# Recognizing a helical surface of mixed polarity with an antibody Fv

A helical surface that places hydrocarbon side chains beside charged ones poses a chemical problem. Covering a leucine or a methionine also strips water from the neighboring lysines and aspartates, and a binder must either leave those charges solvated or supply them with new partners. Such a site lies on the target considered here, the domain amino terminal to an FKBP-type peptidyl-prolyl isomerase from Candidatus Pelagibacterales. All structures and binding effects described here are computed predictions, and none has been measured.

Target sequence: MKKYILIILSFLIYPFCSVAETKEQKQLVNCTGIYYAYSMIPQGQLELDKIVHSIAAKKFLNSHLLKTGLNEDKLNKDLLAIVDELYGQPYDGDKVKKCDDFIYKTISNSKEEILKIVNSGVY

Starting Fv: VH: EVQLVQSGAEVKKPGSSVKVSCKASGGTSNDLGYSWVRQAPGQGLEWMGGIDRIYRSINYAQKFQGRVTITADESTSTAYMELSSLRSEDTAVYYCARDYKLGGKISSSWGQGTLVTVSS VL: NFMLTQPHSVSESPGKTVTISCTRSSGNIDNVFVYWYQQRPGSAPTTVIYRDDIRPSGVPDRFSGSIDSSSNSASLTISGLKTEDEADYYCQSSDSSFKIGVFGGGTKLTVL

A model of the two together, with the target as the first chain:
Amino acid sequence: MKKYILIILSFLIYPFCSVAETKEQKQLVNCTGIYYAYSMIPQGQLELDKIVHSIAAKKFLNSHLLKTGLNEDKLNKDLLAIVDELYGQPYDGDKVKKCDDFIYKTISNSKEEILKIVNSGVY
Amino acid sequence: EVQLVQSGAEVKKPGSSVKVSCKASGGTSNDLGYSWVRQAPGQGLEWMGGIDRIYRSINYAQKFQGRVTITADESTSTAYMELSSLRSEDTAVYYCARDYKLGGKISSSWGQGTLVTVSS
Amino acid sequence: NFMLTQPHSVSESPGKTVTISCTRSSGNIDNVFVYWYQQRPGSAPTTVIYRDDIRPSGVPDRFSGSIDSSSNSASLTISGLKTEDEADYYCQSSDSSFKIGVFGGGTKLTVL
Repeated sequence: MKKYILIILSFLIYPFCSVAETKEQKQLVNCTGIYYAYSMIPQGQLELDKIVHSIAAKKFLNSHLLKTGLNEDKLNKDLLAIVDELYGQPYDGDKVKKCDDFIYKTISNSKEEILKIVNSGVY
Repeated sequence: EVQLVQSGAEVKKPGSSVKVSCKASGGTSNDLGYSWVRQAPGQGLEWMGGIDRIYRSINYAQKFQGRVTITADESTSTAYMELSSLRSEDTAVYYCARDYKLGGKISSSWGQGTLVTVSS
Repeated sequence: NFMLTQPHSVSESPGKTVTISCTRSSGNIDNVFVYWYQQRPGSAPTTVIYRDDIRPSGVPDRFSGSIDSSSNSASLTISGLKTEDEADYYCQSSDSSFKIGVFGGGTKLTVL
């Protein structure tokens, strides 16, 4: 009885872990949209290193999110909604810092992988 | 609020071309893009193509492929639509529309329309 | 390729609520944006709903847009109907690339 109850609770907890992953995925999508918006700021209106970081972070996160099984068309719609909200607003370094801190904590080796993209010169 | 003022009505012969202008005037805004839409007499709206500023692309409906050219002149805030090889079925009112942000809110403006009549 | 199907006409009395549907023939409507336009007789269209459910500046809050995933459709809802709402209403959506637009056939709203 107790052993089967623990097994059942383990299976019941699995759906709740799925809900927590959805919350985490929402924040990763939101950060991807922020980087996407800032990657579009024309050179001369934002420092080049900030633009390049935004391009690299967006590229990394987009690839990561697709690997988690998100529907690509739905992801693109969600990203465009965020870009549309931010379009024409100035760069917000606090949003970027919060996103950097979040993705570096949440995705192992993400900082290193983003730096590889920055250093590759391929954008 | 941004006003869109289109060029005047035109009468064209079959086989010729028409170029309709759409000048934006009014307050400061962030342009999200332009759309060109036509409406034949007694018919519904038909999308022809547009400029998307977020994707930085110009796109055309397949029906008009090879006949339509959409451009914009940022210095004059004017968009253009040119339709070539005109036929009688191209007789329609041609509208431009623009989505933009003003004071952080989404706004949309439509031009007054340009009647193009294609007849011999 | 896809189509957007609207009822040809709807009617309702002043003060009541009407809903105009827009059904997508293929592709998931949740994955694209839907726009709604009003065209009064003899006038240029105006945009009443932007990207599913956003009201552009100047559009009354009695206009609302929604998406129904189960029927693969969008709806324009107009509450507190007024006689000036009598118009043709068009939905529009894109293909999955967000680059190609398609209009529905339009719905004539009569306010009796």

Numbering is sequential along each chain rather than by an antibody scheme. Binder residues carry the label VH or VL, and unlabeled residues belong to the target. Each mutation is made in the working design, the best variant up to that point, and is compared with it.

In the starting complex, VL lies along the target from Asn71 to Asp84, a stretch that includes the helical residues Lys77, Leu80 and Ala81. VH shares Leu80 and Asp84 and also reaches Met40, Glu85 and the loop residues Tyr87 and Gly88.

## CDR-L1 and CDR-H2 around target Lys77 and Leu80

The VL D30G variant is predicted to bind more strongly than the starting design. VL Asp30, in CDR-L1, hydrogen bonds to target Lys77 through its backbone, and glycine keeps that bond. The contacts therefore do not explain the gain. Glycine may let the loop adopt its bound shape more easily, or the loss of a negative charge may suit a site with several acidic residues. This variant becomes the working design.

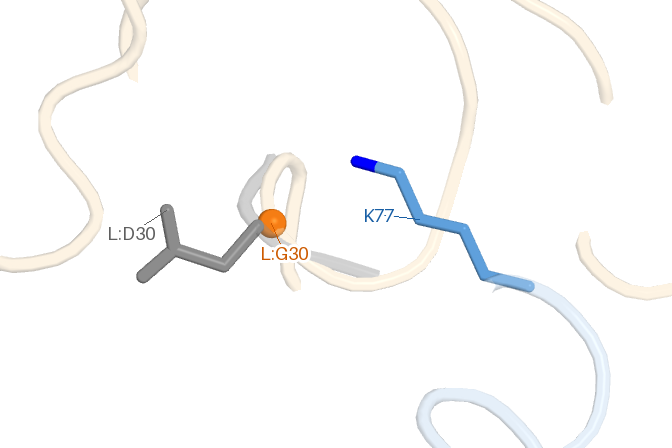
VL D30G beside target Lys77, with the old side chain in gray, the new residue in orange and the target in blue. Throughout, dashed lines are the polar contacts of just the one model drawn; a bond that most other predictions lack is treated as absent in the text.

It seems from the prediction that VH Y55L, placed in the working design, is favorable to binding. The CDR-H2 tyrosine rests against target Met40, Leu80 and Val83, whereas leucine touches only Leu80. Elsewhere, VL Tyr50 comes to pack against Asp84. A compact aliphatic group may match Leu80 well enough while letting the rest of the Fv settle more closely. The mutation is carried forward with VL D30G.

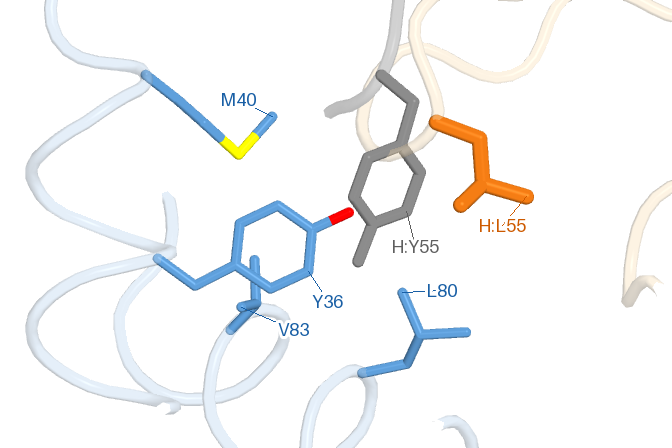
VH Y55L with target Tyr36, Met40, Leu80 and Val83.

The VL N31F variant is predicted to bind about as well as the working design. VL Asn31 hydrogen bonds to target Asn71 and lies against Asp73 and Lys74. Phenylalanine cannot form the bond, but its ring touches the same residues. Added packing may offset the lost polar interaction, and the asparagine stays.

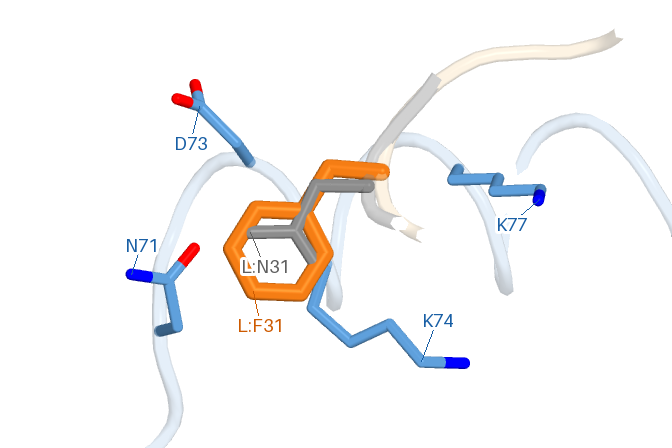
VL N31F with target Asn71, Asp73, Lys74 and Lys77.

With VL F33L, the modelled grip on the target is looser than before. VL Phe33 spans Lys77, Leu80 and Ala81 on the target helix, and leucine no longer reaches Ala81. The hydrogen bond from VL Asn31 to Asn71 also disappears, as do the hydrogen bond and packing between VL Tyr50 and Asp84. The broad ring may thus help to position the polar groups around it, and it is retained.

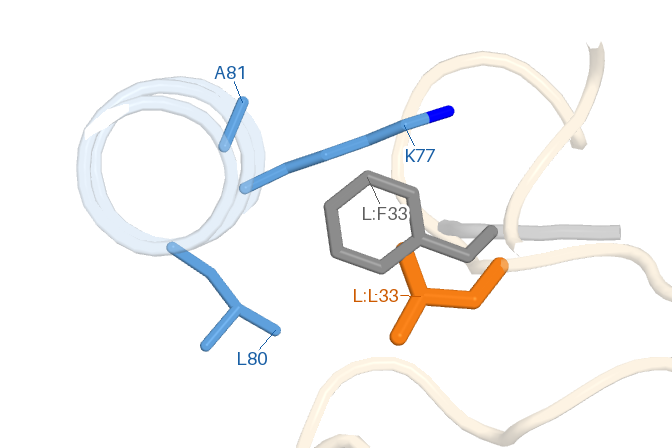
VL F33L with target Lys77, Leu80 and Ala81.

## The target surface from Asn76 to Gly88

The VL Y50L variant is expected to show much weaker binding than the working design. Although it is a framework residue, VL Tyr50 both hydrogen bonds to target Asp84 and packs against it. Leucine makes no lasting contact, and the adjacent VL Arg51 loses its hydrogen bond to the backbone of Leu80. A new bond from VH Lys101 to the backbone of Tyr87 apparently cannot compensate. Leucine probably lacks both the reach and the donor group that the carboxylate calls for.

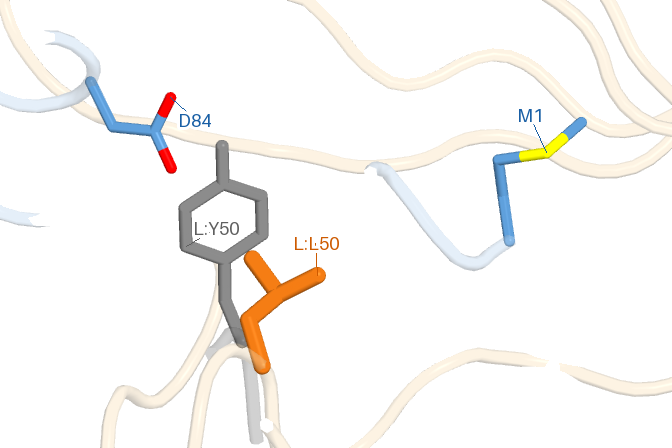
VL Y50L with target Met1 and Asp84.

In the model, VL F98W appears unfavorable to binding. VL Phe98, in CDR-L3, lies across target Asn76, Lys77 and Leu80. Tryptophan keeps Lys77 and Leu80 but gives up Asn76, which suggests that the larger indole cannot sit on the helix as the phenyl ring does. The working design is unchanged.

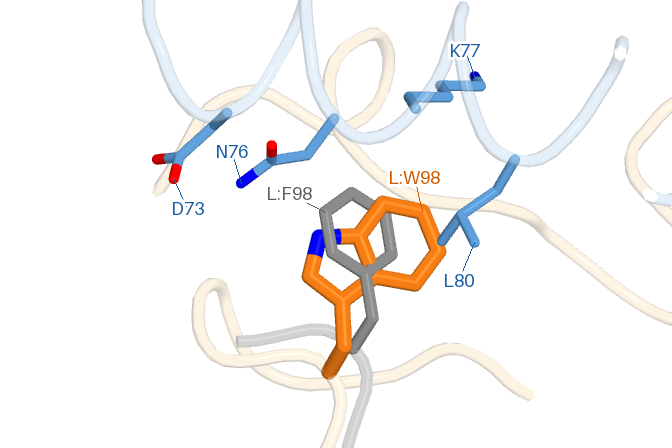
VL F98W with target Asp73, Asn76, Lys77 and Leu80.

The VL Y50K variant is computed to be a far weaker binder than the working design. Lysine could in principle pair with target Asp84, yet it finds no stable partner. The tyrosine's contacts are lost, along with the bond from VL Arg51 to the Leu80 backbone. A complementary charge on a flexible chain seems a poor substitute for a hydroxyl held in place by a ring.

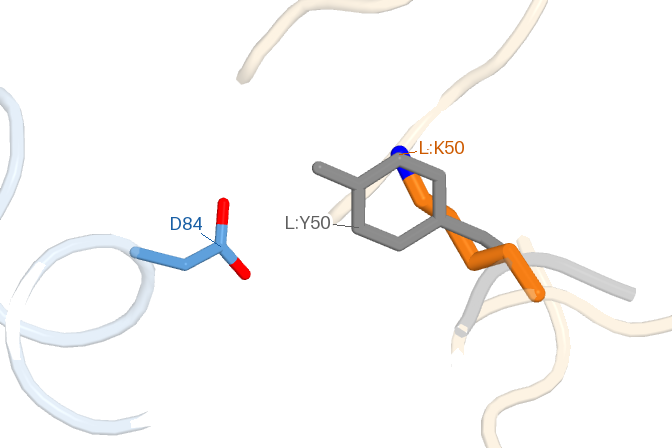
VL Y50K with target Asp84.

The predicted grip of the VH L55R variant is looser than that of the working design. Arginine touches target Leu80, as leucine does, and VH Lys101 gains a hydrogen bond to the Tyr87 backbone, so the contacts alone do not account for the loss. One plausible cost is the partial removal of water from a charged group next to a nonpolar patch. Leucine stays.

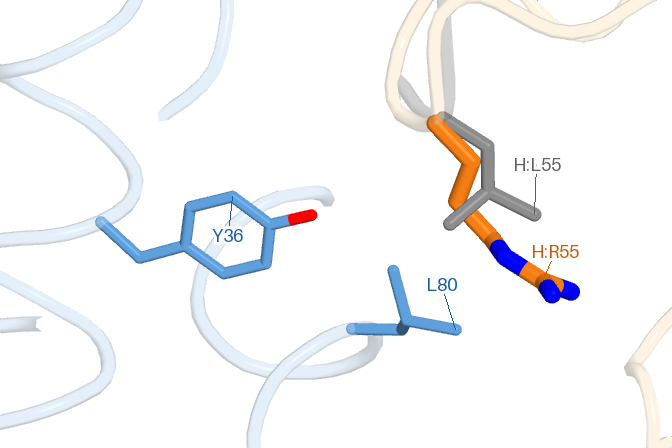
VH L55R with target Tyr36 and Leu80.

The VL F33Q variant is expected to bind much more weakly than the working design. Where phenylalanine covers target Lys77, Leu80 and Ala81, glutamine only grazes Lys77 and Leu80. This patch is largely hydrocarbon, counting the stem of the lysine. That would explain why a flat nonpolar ring fares best, leucine less well and a polar amide worst.

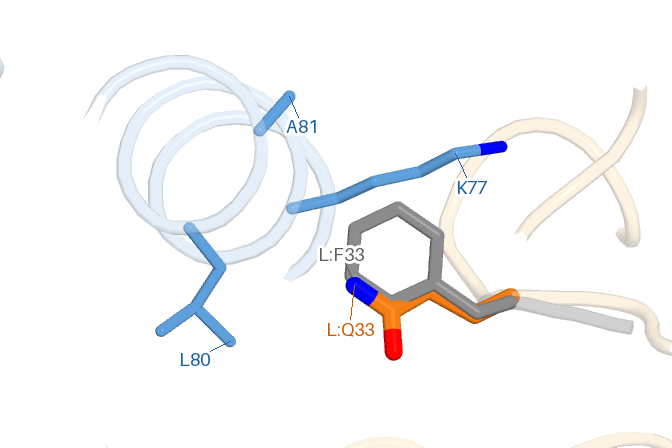
VL F33Q with target Lys77, Leu80 and Ala81.

VH N30Q seems inconsequential for predicted binding. The CDR-H1 asparagine touches target Tyr87, and the longer glutamine extends to Gly88 as well. Extra contact by a polar side chain at the rim of the site may be worth little, and the mutation is not adopted.

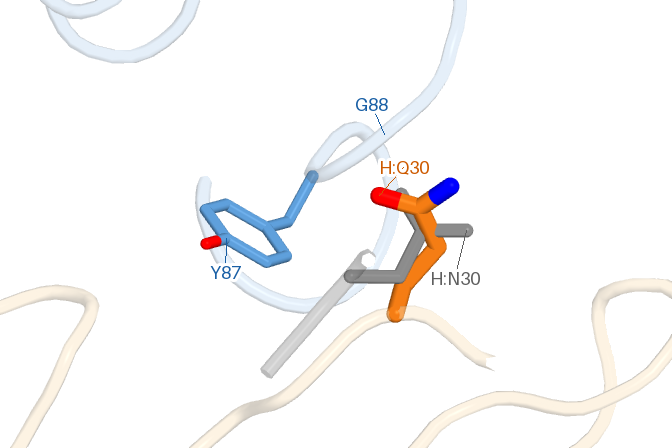
VH N30Q with target Tyr87 and Gly88.

The VL Y50S variant is, by prediction, a much weaker binder than the working design. Serine keeps a hydroxyl but makes none of the tyrosine's contacts with target Asp84, probably because it is too short. VL Arg51 again loses its bond to the Leu80 backbone, while VH Lys101 gains one to the Tyr87 backbone. Taken together, leucine, lysine and serine suggest that tyrosine both reaches Asp84 and helps to orient the neighboring arginine.

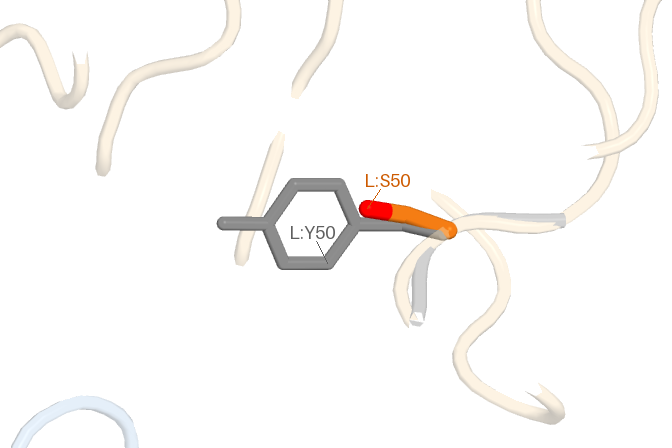
VL Y50S, with the previous binder superimposed on the new pose and no target residue near enough to draw.

With VL F98S, the computed grip is far looser than before. Serine gives up the ring's contacts with target Asn76, Lys77 and Leu80. In addition, VL Phe33 no longer packs against Ala81, nor VL Tyr50 against Asp84, while VH Lys101 gains packing and a backbone hydrogen bond at Tyr87. The pattern suggests that the Fv shifts when this ring no longer supports it.

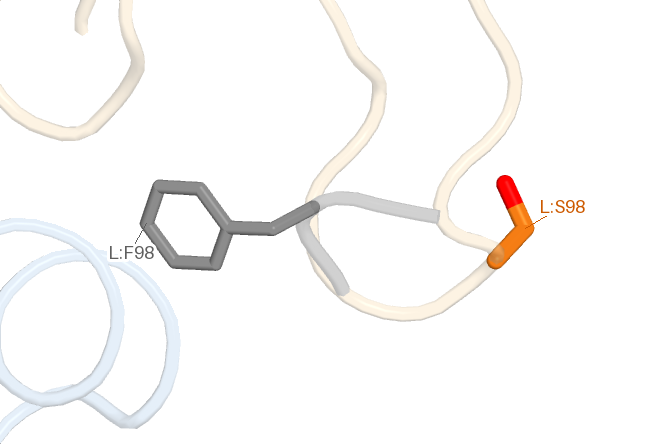
VL F98S, with the previous binder overlaid on the new pose and no target residue within drawing range.

The VL F98H variant is expected to bind more weakly than the working design. Histidine holds on to target Lys77 and Leu80 but loses Asn76, and VL Tyr50 loses its packing against Asp84. The penalty is smaller than with serine, as would follow if a smaller, more polar ring did part of the phenyl group's work. Phenylalanine remains.

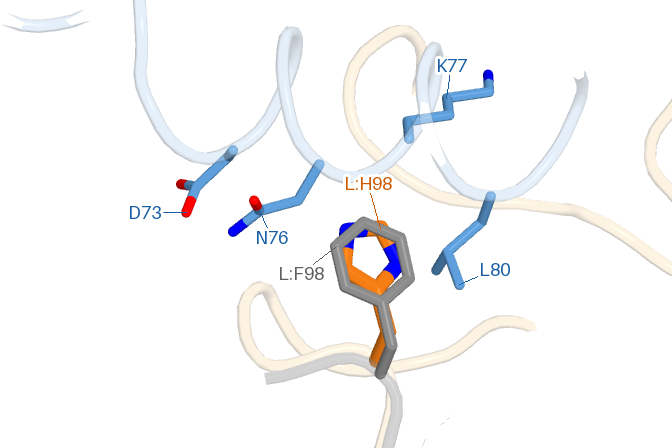
VL F98H with target Asp73, Asn76, Lys77 and Leu80.

## CDR-L3, CDR-L2 and CDR-H1

It seems that VL G101K, placed in the working design, is favorable to predicted binding. Neither glycine nor lysine at this CDR-L3 position makes a persistent contact with the target, so the interface offers no direct explanation. Lysine may restrict the loop's motion or add a distant attraction to acidic target residues. The mutation joins VL D30G and VH Y55L in the working design.

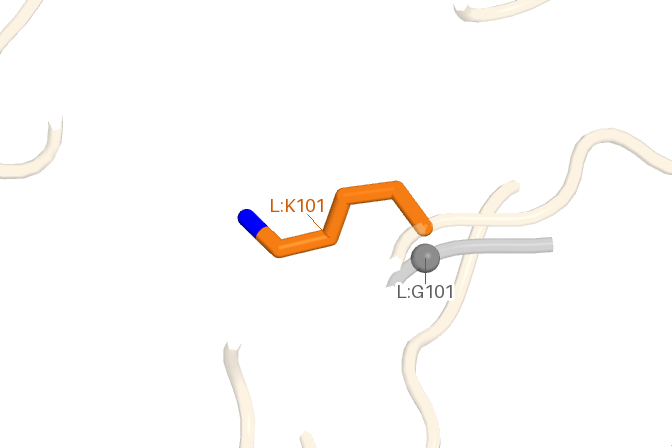
VL G101K, with no target residue close enough to be shown.

The VL R51F variant is predicted to be a far weaker binder than this working design. VL Arg51, in CDR-L2, hydrogen bonds to the backbone of target Leu80 and lies against Asp84. The variant cannot be placed on the target with confidence, so its contacts are unknown. Phenylalanine offers neither a side-chain donor for a backbone carbonyl nor a positive charge beside the aspartate, which may account for the loss. Arginine is kept.

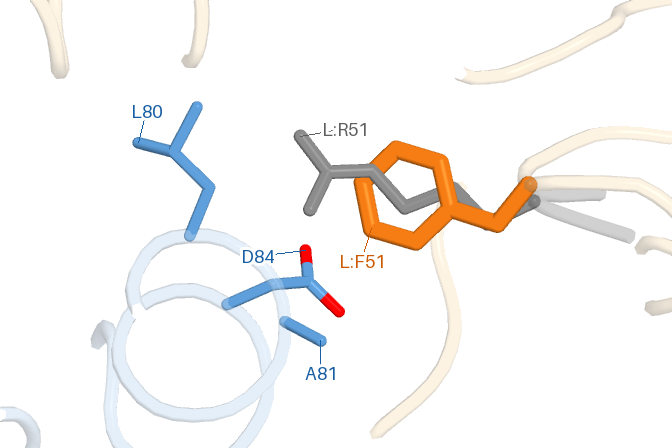
VL R51F with target Leu80, Ala81 and Asp84.

The modelled grip of the VH S29T variant is not appreciably tighter or looser than before. Neither residue at this CDR-H1 position stays in touch with the target, so the added methyl group probably has little to act on. Serine is retained.

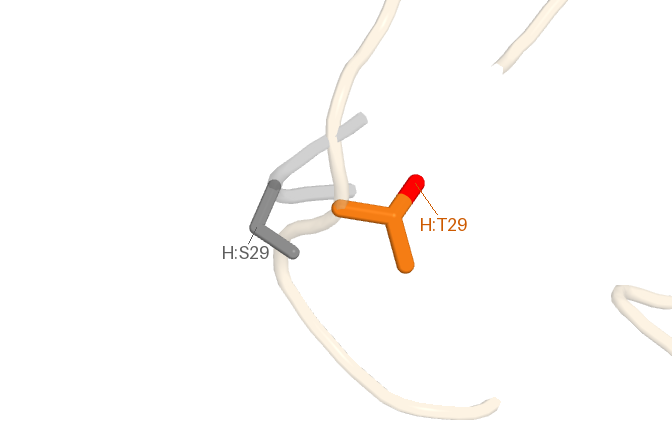
VH S29T, with no target residue near enough to appear.

VL F98W, now made in the working design that carries VL G101K, is predicted to give much weaker binding. This time tryptophan touches target Asn76, Lys77 and Leu80, just as phenylalanine does, but VL Asn31 loses its hydrogen bond to Asn71. That loss alone is an unlikely explanation, since VL N31F gives up the same bond with little predicted effect. In both backgrounds the indole may simply fit less comfortably, although the contacts do not show why the penalty is larger here. The mutation is not kept.

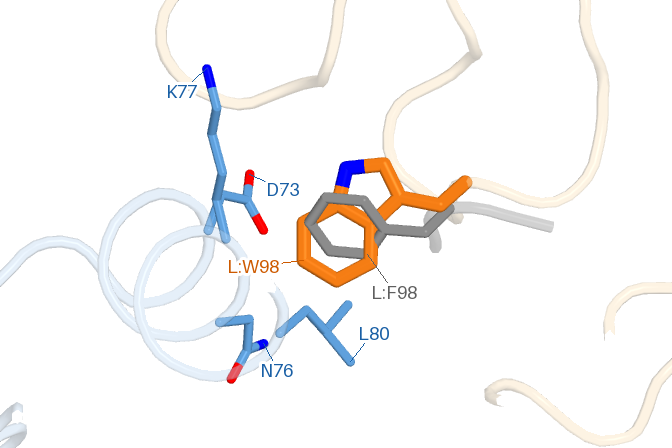
VL F98W in the VL G101K background, with target Asp73, Asn76, Lys77 and Leu80.

## The interface as a whole

The best design of the series combines VL D30G, VH Y55L and VL G101K. Its predicted binding is far better than that of the starting Fv, and its interface is modelled with confidence.

Final Fv: VH: EVQLVQSGAEVKKPGSSVKVSCKASGGTSNDLGYSWVRQAPGQGLEWMGGIDRILRSINYAQKFQGRVTITADESTSTAYMELSSLRSEDTAVYYCARDYKLGGKISSSWGQGTLVTVSS VL: NFMLTQPHSVSESPGKTVTISCTRSSGNIGNVFVYWYQQRPGSAPTTVIYRDDIRPSGVPDRFSGSIDSSSNSASLTISGLKTEDEADYYCQSSDSSFKIKVFGGGTKLTVL

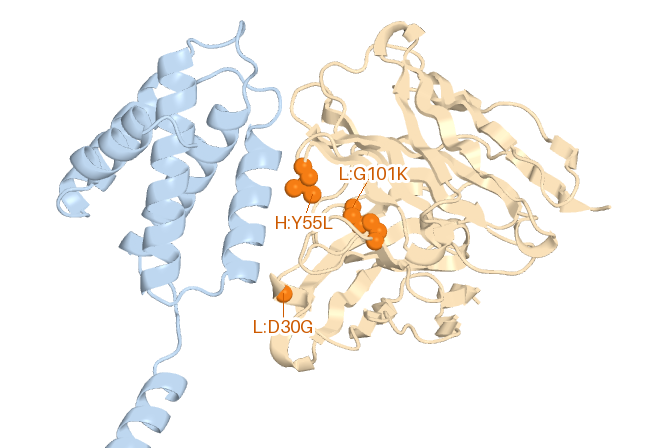
The whole final complex, with the target in pale blue, the binder in pale orange and the side chains that differ from the start as orange spheres.

The predictions favor a binder that covers the target helix with phenyl rings and meets Asp84 with well-placed polar groups. VL Phe33 and VL Phe98 cover the stretch from Asn76 to Ala81. Smaller or more polar replacements are disfavored at both positions, as is the larger tryptophan at VL 98. Near Asp84, the preference is for tyrosine at VL 50, bonding to the aspartate, and arginine at VL 51, bonding to the Leu80 backbone. Every replacement tried at these two positions carries a large predicted penalty.

Around this core, the predictions favor leucine over tyrosine or arginine at VH 55, against target Leu80. They also favor glycine at VL 30 and lysine at VL 101, for reasons the contacts leave open. Target Lys77 keeps its polar partners in the CDR-L1 backbone and VL Asp52, and VH continues to cover Met40 and Tyr87, although the series does not test the worth of these interactions. VL 31, VH 29 and VH 30 tolerate the substitution tried at each. The changes to avoid, on these predictions, are those that resize the phenyl rings, put a charge against Leu80 at VH 55, or disturb the tyrosine and arginine beside Asp84.